# Nanobody swaps against a DUF3024 protein

The target is a DUF3024 domain-containing protein from Actinomycetes.

Target sequence: MAAVSTPEIHVRRIASYCAGRVPNHLRDQVQVVHNVRGSAVTIIETRPPWDGSDGEWTRRPIAQLRYDRRRWRLWWPDRRNRWHAVDAPAAHSPDPLLEILDDPTRAPFW

Starting nanobody sequence: EVQLQASGGGFVQPGGSLRLSCAASGYTIILFDMGWFRQAPGKEREFVSAITRSRGGDTYYADSVKGRFTISRDNSKNTVYLQMNSLRAEDTATYYCAPVKFKDGNWKALPGTYWGQGTQVTVSS

In silico complex, binder last:
Amino acid sequence: MAAVSTPEIHVRRIASYCAGRVPNHLRDQVQVVHNVRGSAVTIIETRPPWDGSDGEWTRRPIAQLRYDRRRWRLWWPDRRNRWHAVDAPAAHSPDPLLEILDDPTRAPFW
Amino acid sequence: EVQLQASGGGFVQPGGSLRLSCAASGYTIILFDMGWFRQAPGKEREFVSAITRSRGGDTYYADSVKGRFTISRDNSKNTVYLQMNSLRAEDTATYYCAPVKFKDGNWKALPGTYWGQGTQVTVSS
């Protein structure tokens, strides 16, 4: 199977969502980033070591959007970082799934 | 413009109550521990209360306000609150909200915090 071409405009939308979580002046305290691997885009929260050391930033997966057959689906990580599908319809674009991430009545992603 | 907007201050008699609000725009408070600080004229800004970002949020208070003030947060409204009861003259100050961290035994605002104008609380008979 050829590598799946995730729509560039959709990946840019996810990137913009991530960038909008933290104002610029606080990005040395926490960031939200994305990682693209194949047809999956993972949203990741990163924080500097809490003790102020120069060590590696922590990386906590928040959610993963997977693209298949022109549809996006949302996945969540349990506390052991195993992925589970969110009970939600597949979407033509990331926006309905990103709205689920922001919904306080759904599973706590953040 | 990204900012934290504190509001709800006013004039109140001793023993009265006020509820302060801190609304964030362009800023997702679910990622941060949040806190309230206050500054009276001629004094240094001091810690009042903090609430952690964890679901349900642990709360912390300066000794001078413990039992009288209650911090809370509503992540869906991107807002932090401070319910102030049994107000005293010494509570008179400008109140500010900020993202915080616990470091070296103290709650401190994150480096680079923009404090804004705050909201004035005046307690007098």

Every structure and binding outcome described here is predicted by computer, and none is measured.

## CDR1 and CDR3

What happens when the nanobody takes the swaps Y27L and P111Q? Its Tyr27, in CDR1, rests against target Pro23, while its Pro111, in CDR3, grazes target His25, Leu26 and Gln29.

Computed binding goes down, so the starting design remains the template, the best design so far on which each round builds. The variant cannot be placed reliably on the target. Aromatic rings often stack well against proline, and leucine may be a poor substitute, but either swap could be responsible.

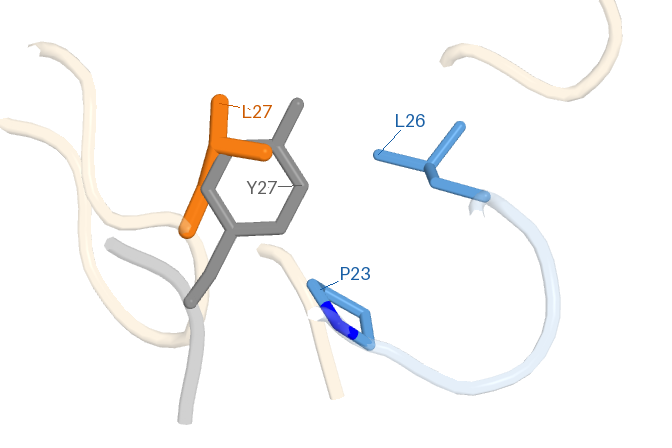
Y27L near target Pro23 and Leu26, with the old side chain in gray, the new one in orange and target residues in blue. These views use one predicted model apiece and draw its polar contacts as dashes; the text goes by what most predictions agree on, which may be fewer bonds.

How do G26A, T28E and K101N fare together? Binder Thr28 lies against target Arg21. Binder Gly26 skims target Gly20 and Pro23, and binder Lys101 just reaches target Gln29.

The trio is predicted to diminish binding. A glutamate beside an arginine might seem to promise a salt bridge, but no dependable structure emerges to show one or to separate the three effects.

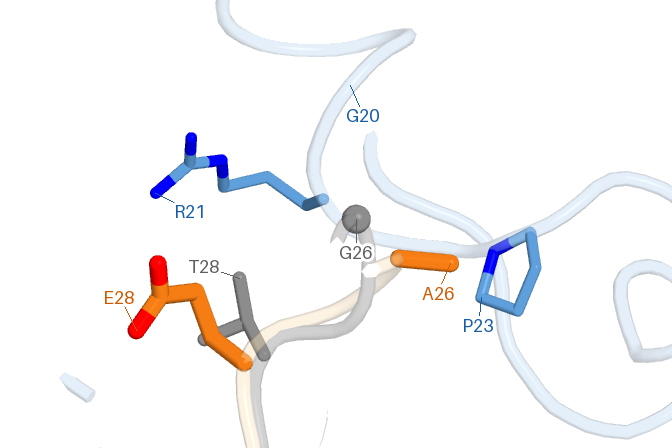
T28E and G26A, with the variant laid onto the earlier design's pose, near target Gly20, Arg21 and Pro23.

What about G26E, T28I and L31F? Besides revisiting Gly26 and Thr28, this round changes binder Leu31, which nestles among target Arg21, Val32, Glu45 and Trp110 and makes a backbone hydrogen bond to target Arg47.

Computed binding falls, and the binder's position becomes uncertain. Phenylalanine may be too bulky for the space leucine fills, although the other two swaps also add bulk to the loop.

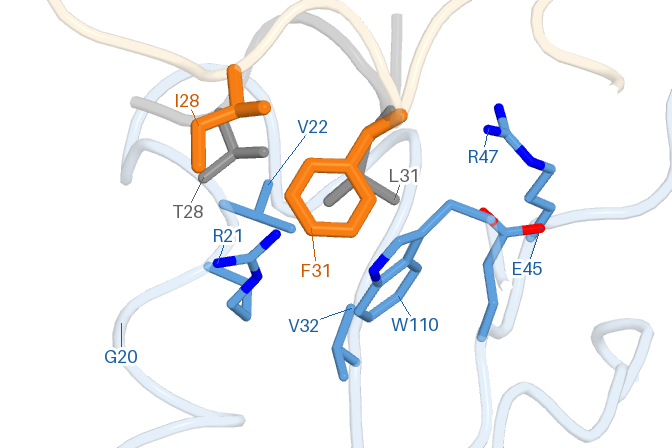
L31F and T28I, with target residues including Arg21, Val32, Glu45, Arg47 and Trp110.

What comes of L31I with F32G? Binder Leu31 holds the contacts just described, and its neighbour Phe32 covers target Leu26 and Val30.

The pair is predicted to diminish binding, and it yields no trustworthy complex. Glycine removes a ring from two hydrophobic partners and loosens the backbone, while isoleucine branches closer to the backbone than leucine does. Either could spoil the fit.

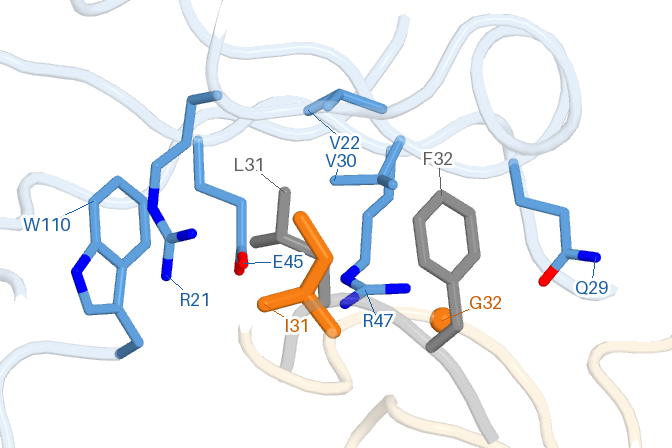
L31I and F32G, with target residues including Arg21, Val30, Arg47 and Trp110.

How does the design respond to G26N, F32Y and F102L? Binder Gly26 lies at the edge of the contact, Phe32 sits on target Leu26 and Val30, and binder Phe102 brushes target Trp50.

Computed binding goes down, with no clear docking arrangement. Tyrosine's hydroxyl could be unwelcome on a hydrophobic patch, but that is only a guess when three residues change at once.

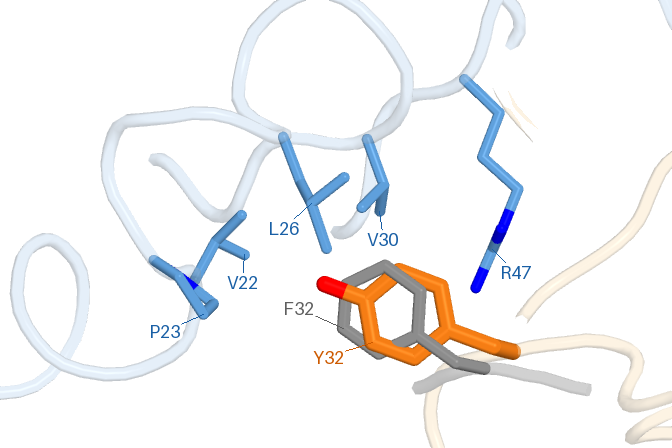
F32Y among target Val22, Pro23, Leu26, Val30 and Arg47.

What does K103V do alone? Binder Lys103, in CDR3, makes no lasting contact with the target.

Computed binding stays about level, and the swap is not kept. Valine finds no steady partner either, which probably explains the indifference. A hydrogen bond appears between binder Lys101 and target Gln29 without a clear benefit.

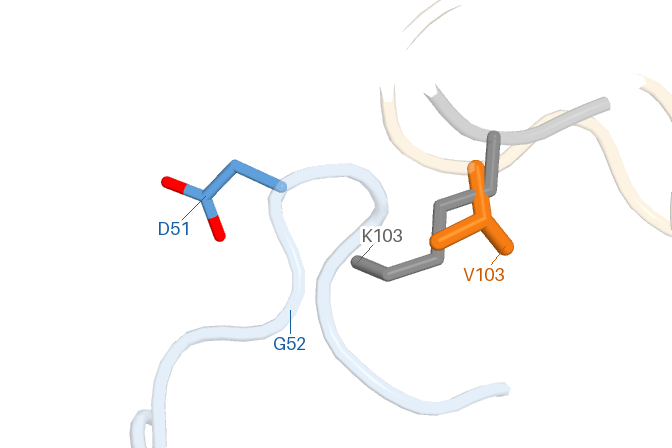
K103V with target Asp51 and Gly52.

What follows from T28S and I30R? In CDR1, Thr28 leans on target Arg21, and Ile30 on target Trp110.

The pair is predicted to boost binding, and this variant becomes the template. Binder Ser28 only grazes target Arg21, while binder Arg30 keeps the contact with target Trp110. Arginine can lie favorably across an aromatic ring, which may help here. Binder Arg53 is also no longer close to target Arg60, perhaps easing repulsion. Neither swap can be credited separately.

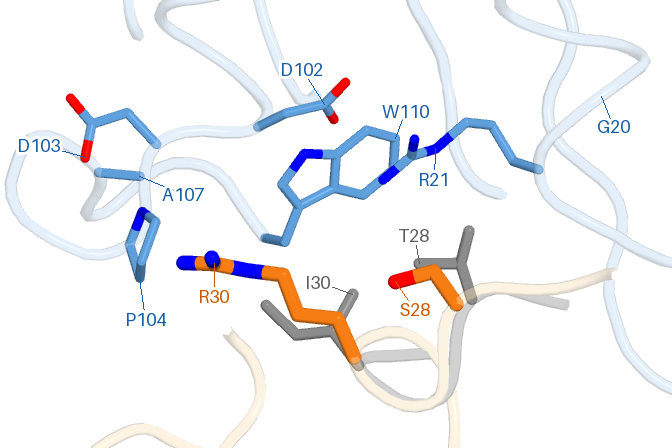
I30R and T28S, with target residues including Arg21, Asp102 and Trp110.

## CDR3 beside target Gln29

What is the effect of L110S? In the template, binder Leu110 presses against target Gln29.

Computed binding goes down, and the template is unchanged. The variant has no reliable placement, so serine's contacts are unknown. In this setting, the small polar side chain may fail to make up for the surface that leucine covers.

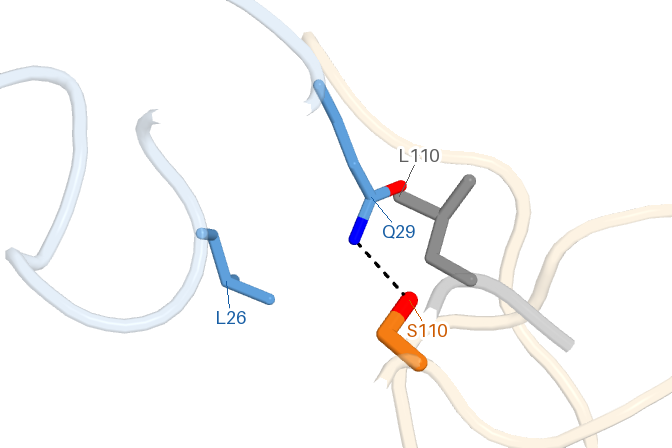
L110S beside target Leu26 and Gln29.

What if L110S comes with K101R and D104S? Binder Lys101 hydrogen-bonds to target Gln29, the residue that binder Leu110 also touches, while binder Asp104 has no steady partner.

Computed binding goes up sharply, and all three swaps enter the template. Binder Arg101 hydrogen-bonds to the backbone of target Asp28 and lies along target Gln29 and Pro48. Binder Ser110 hydrogen-bonds to target Asp28 and Gln29, and binder Ser104 just reaches target Asp51. Elsewhere, the binder's Tyr27 and Pro99 gain contact with target Leu26, and Pro99 adds a backbone hydrogen bond to target Gln29. Binder Leu31 and Pro111 give up their packing against target Val32 and Gln29, respectively.

Since L110S alone does harm, the turnaround depends on K101R, D104S or both. One reading is that they seat the loop where serine can join a network of hydrogen bonds. The worth of a swap can depend on its neighbours.

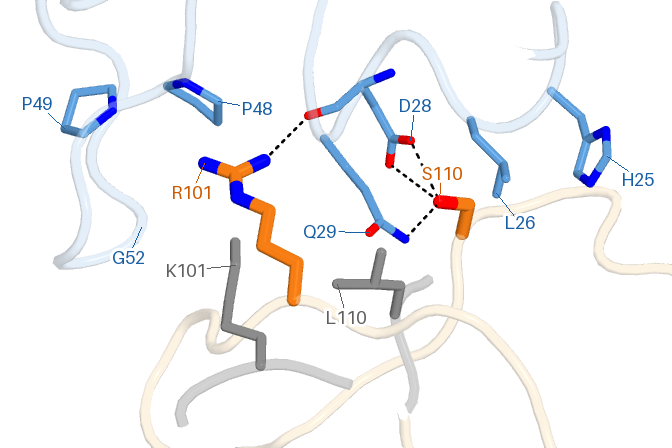
K101R and L110S, with target residues including Leu26, Asp28, Gln29 and Pro48.

## Around target Arg47 and Trp110

Where do R30I, L31A and F102Y lead? Binder Arg30 and Leu31 both touch target Trp110, and Leu31 also meets target Arg21 and forms its backbone hydrogen bond to target Arg47. Binder Phe102 skims target Trp50 and Gly52.

These swaps are predicted to diminish binding greatly, leaving no convincing complex. Alanine strips away most of leucine's hydrophobic bulk as the neighbouring arginine disappears, so a weaker hold around target Trp110 is plausible. A contribution from F102Y cannot be excluded.

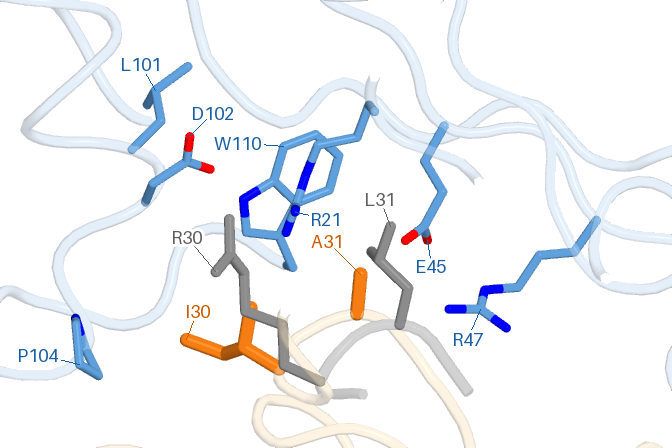
L31A and R30I, with target residues including Arg21, Arg47 and Trp110.

What do R53Q, V100K and P111A bring? Binder Arg53, in CDR2, lies against target Arg47 despite their shared positive charge. Binder Val100 lightly touches target Gln29, as binder Pro111 does target His25 and Asp28.

Computed binding drops steeply, and the binder's placement is unresolved. Any relief from removing the like charge is evidently outweighed, perhaps by lost packing or by a disturbed CDR3.

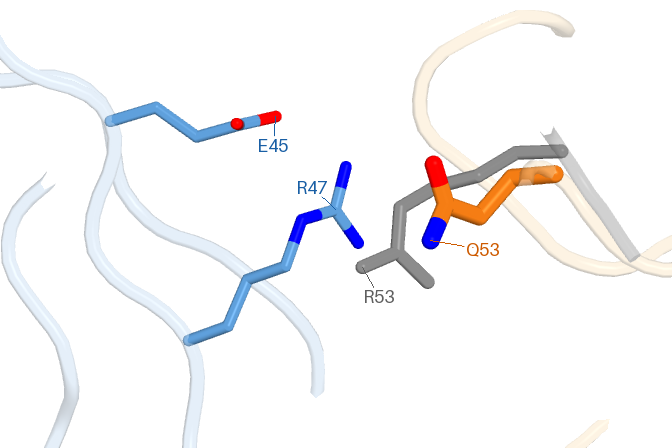
R53Q beside target Glu45 and Arg47.

And R53Y by itself? This round changes only the binder arginine that rests against target Arg47.

The swap is predicted to diminish binding, so arginine stays. Tyr53 both touches and hydrogen-bonds to target Arg47, which looks favorable locally, but the CDR3 contacts also shift. Binder Arg101 gains a salt bridge with target Asp28, binder Trp107 meets target Trp50, and the backbone hydrogen bond to target Gln29 passes from binder Pro99 to Val100. Binder Ser110 loses its bond to target Asp28. These mixed changes do not clearly explain the result.

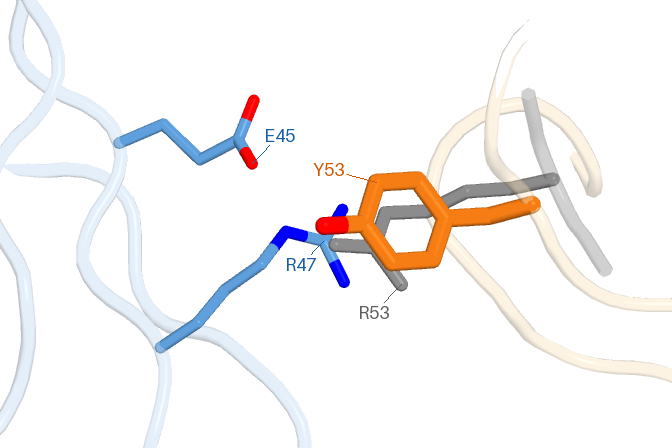
R53Y beside target Glu45 and Arg47.

## Along target Pro23, Leu26 and Gln29

How do Y27D, F102D and G112V play out? Binder Tyr27 spans target Pro23 and Leu26. Binder Phe102 makes glancing contact with target Trp50 and Gly52, and binder Gly112 with target His25.

Computed binding goes down, and the nanobody docks differently. Neither new aspartate holds a steady contact, while binder Val112 settles against target Gln29. Trading a ring for a short, charged group probably gives up useful hydrophobic contact at position 27, though any of the swaps could drive the move.

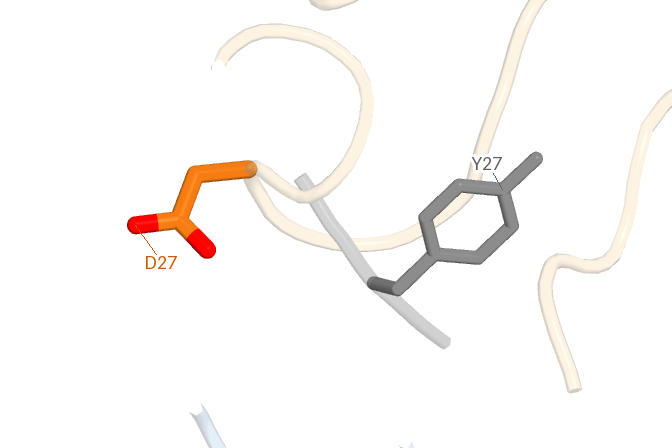
Y27D, with the old binder laid onto the new pose and no target residue close enough to be drawn.

What does Y27F change? It removes only the hydroxyl from the binder ring that lies on target Pro23 and Leu26.

This swap is predicted to boost binding and joins the template. Phe27 keeps both partners, and binder Phe32 gains contact with target Gln29. The ring appears to be the useful part, and a wholly nonpolar one may sit more comfortably against proline and leucine.

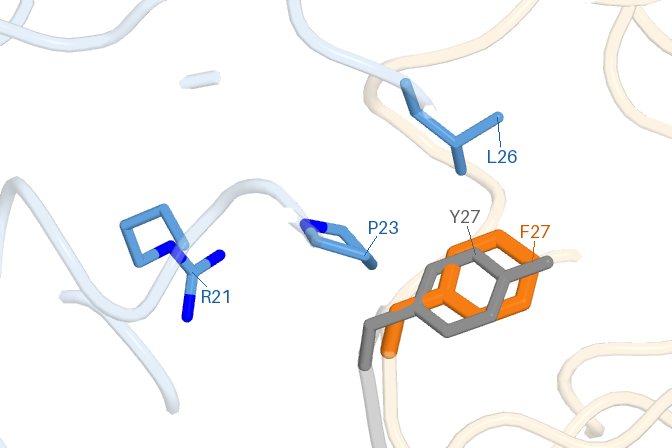
Y27F with target Arg21, Pro23 and Leu26.

How does P99V turn out? Binder Pro99, early in CDR3, touches target Leu26 and makes a backbone hydrogen bond to target Gln29.

Computed binding goes far down, and proline is retained. Val99 still meets target Leu26 but lacks the hydrogen bond. The binder's Phe27, Phe32 and Arg101 lose their respective contacts with target Leu26, Gln29 and Pro48. New salt bridges, from binder Arg30 to target Asp102 and from binder Arg101 to target Asp28, do not compensate, nor does contact between binder Phe32 and target Pro23. Proline's rigid ring may hold CDR3 in a shape that lets both loops fit.

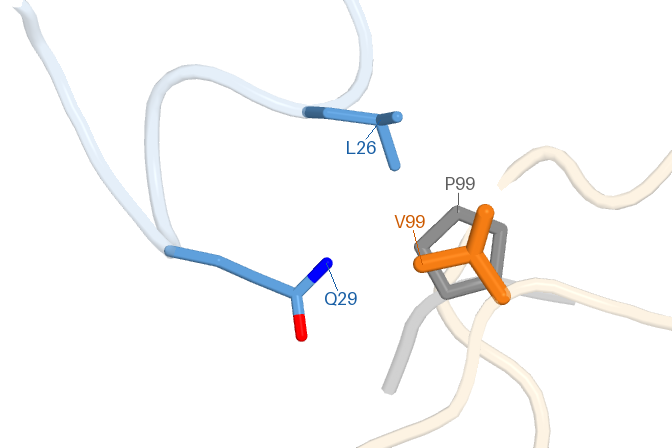
P99V beside target Leu26 and Gln29.

What results from F27Q? The template's Phe27 covers target Pro23 and Leu26.

Computed binding falls a long way, and no dependable complex is found. Flexible, polar glutamine probably cannot replace a flat hydrophobic face. That agrees with the rounds containing leucine or aspartate here, and this time the position is tested alone.

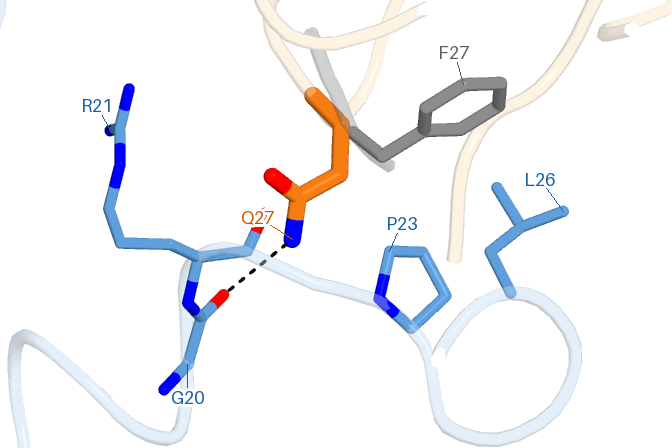
F27Q near target Gly20, Arg21, Pro23 and Leu26.

What happens with F32T and S110N? Binder Phe32 contacts target Leu26, Gln29 and Val30, while binder Ser110 hydrogen-bonds to target Asp28 and Gln29.

Together they are predicted to diminish binding severely, and the variant's position is unclear. Threonine offers much less surface than phenylalanine, and asparagine may be too long to reproduce serine's bonds. The loss cannot be assigned to just one of them.

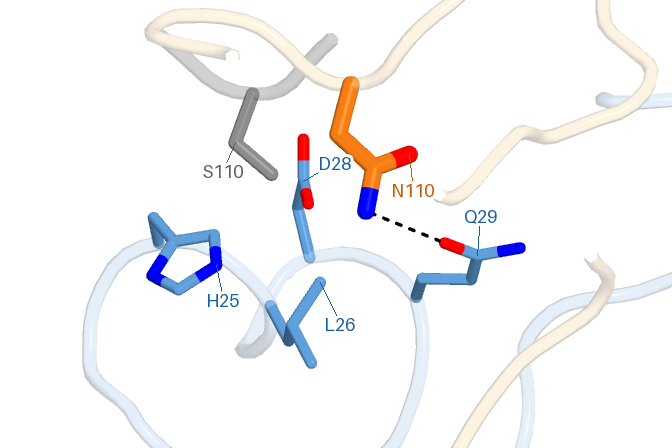
S110N with target His25, Leu26, Asp28 and Gln29.

## The interface as a whole

The best design carries Y27F, T28S, I30R, K101R, D104S and L110S. It is predicted to bind far better than the start, with moderate confidence in the modelled interface.

Final nanobody sequence: EVQLQASGGGFVQPGGSLRLSCAASGFSIRLFDMGWFRQAPGKEREFVSAITRSRGGDTYYADSVKGRFTISRDNSKNTVYLQMNSLRAEDTATYYCAPVRFKSGNWKASPGTYWGQGTQVTVSS

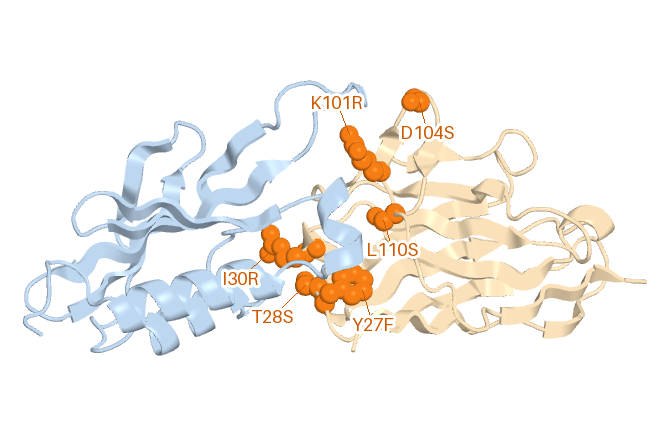
The whole final complex, with the target in pale blue, the binder in pale orange and side chains that differ from the start as orange spheres.

What does this target want from a binder? In CDR1, the predictions favor phenylalanine at binder positions 27 and 32, covering the hydrophobic patch of target Pro23, Leu26 and Val30. They also favor binder Arg30 and Leu31 against target Trp110. The evidence is firmest at position 27, since the others change only in combinations. In CDR2, arginine at 53 is preferred to tyrosine despite facing target Arg47.

In CDR3, the predictions favor a rigid proline at 99 and hydrogen bonds to target Asp28 and Gln29. The final model supplies these through binder Ser110 and backbone bonds at Pro99 and Val100, with binder Arg101 lying along target Gln29 and Pro48. Serine at 110 is favored only in the company of K101R and D104S.

The predictions argue against replacing the ring at binder position 27 with a polar side chain, giving up Pro99 and, less certainly, reshaping Leu31 or Phe32. They also discourage trading close hydrophobic fit for extra salt bridges.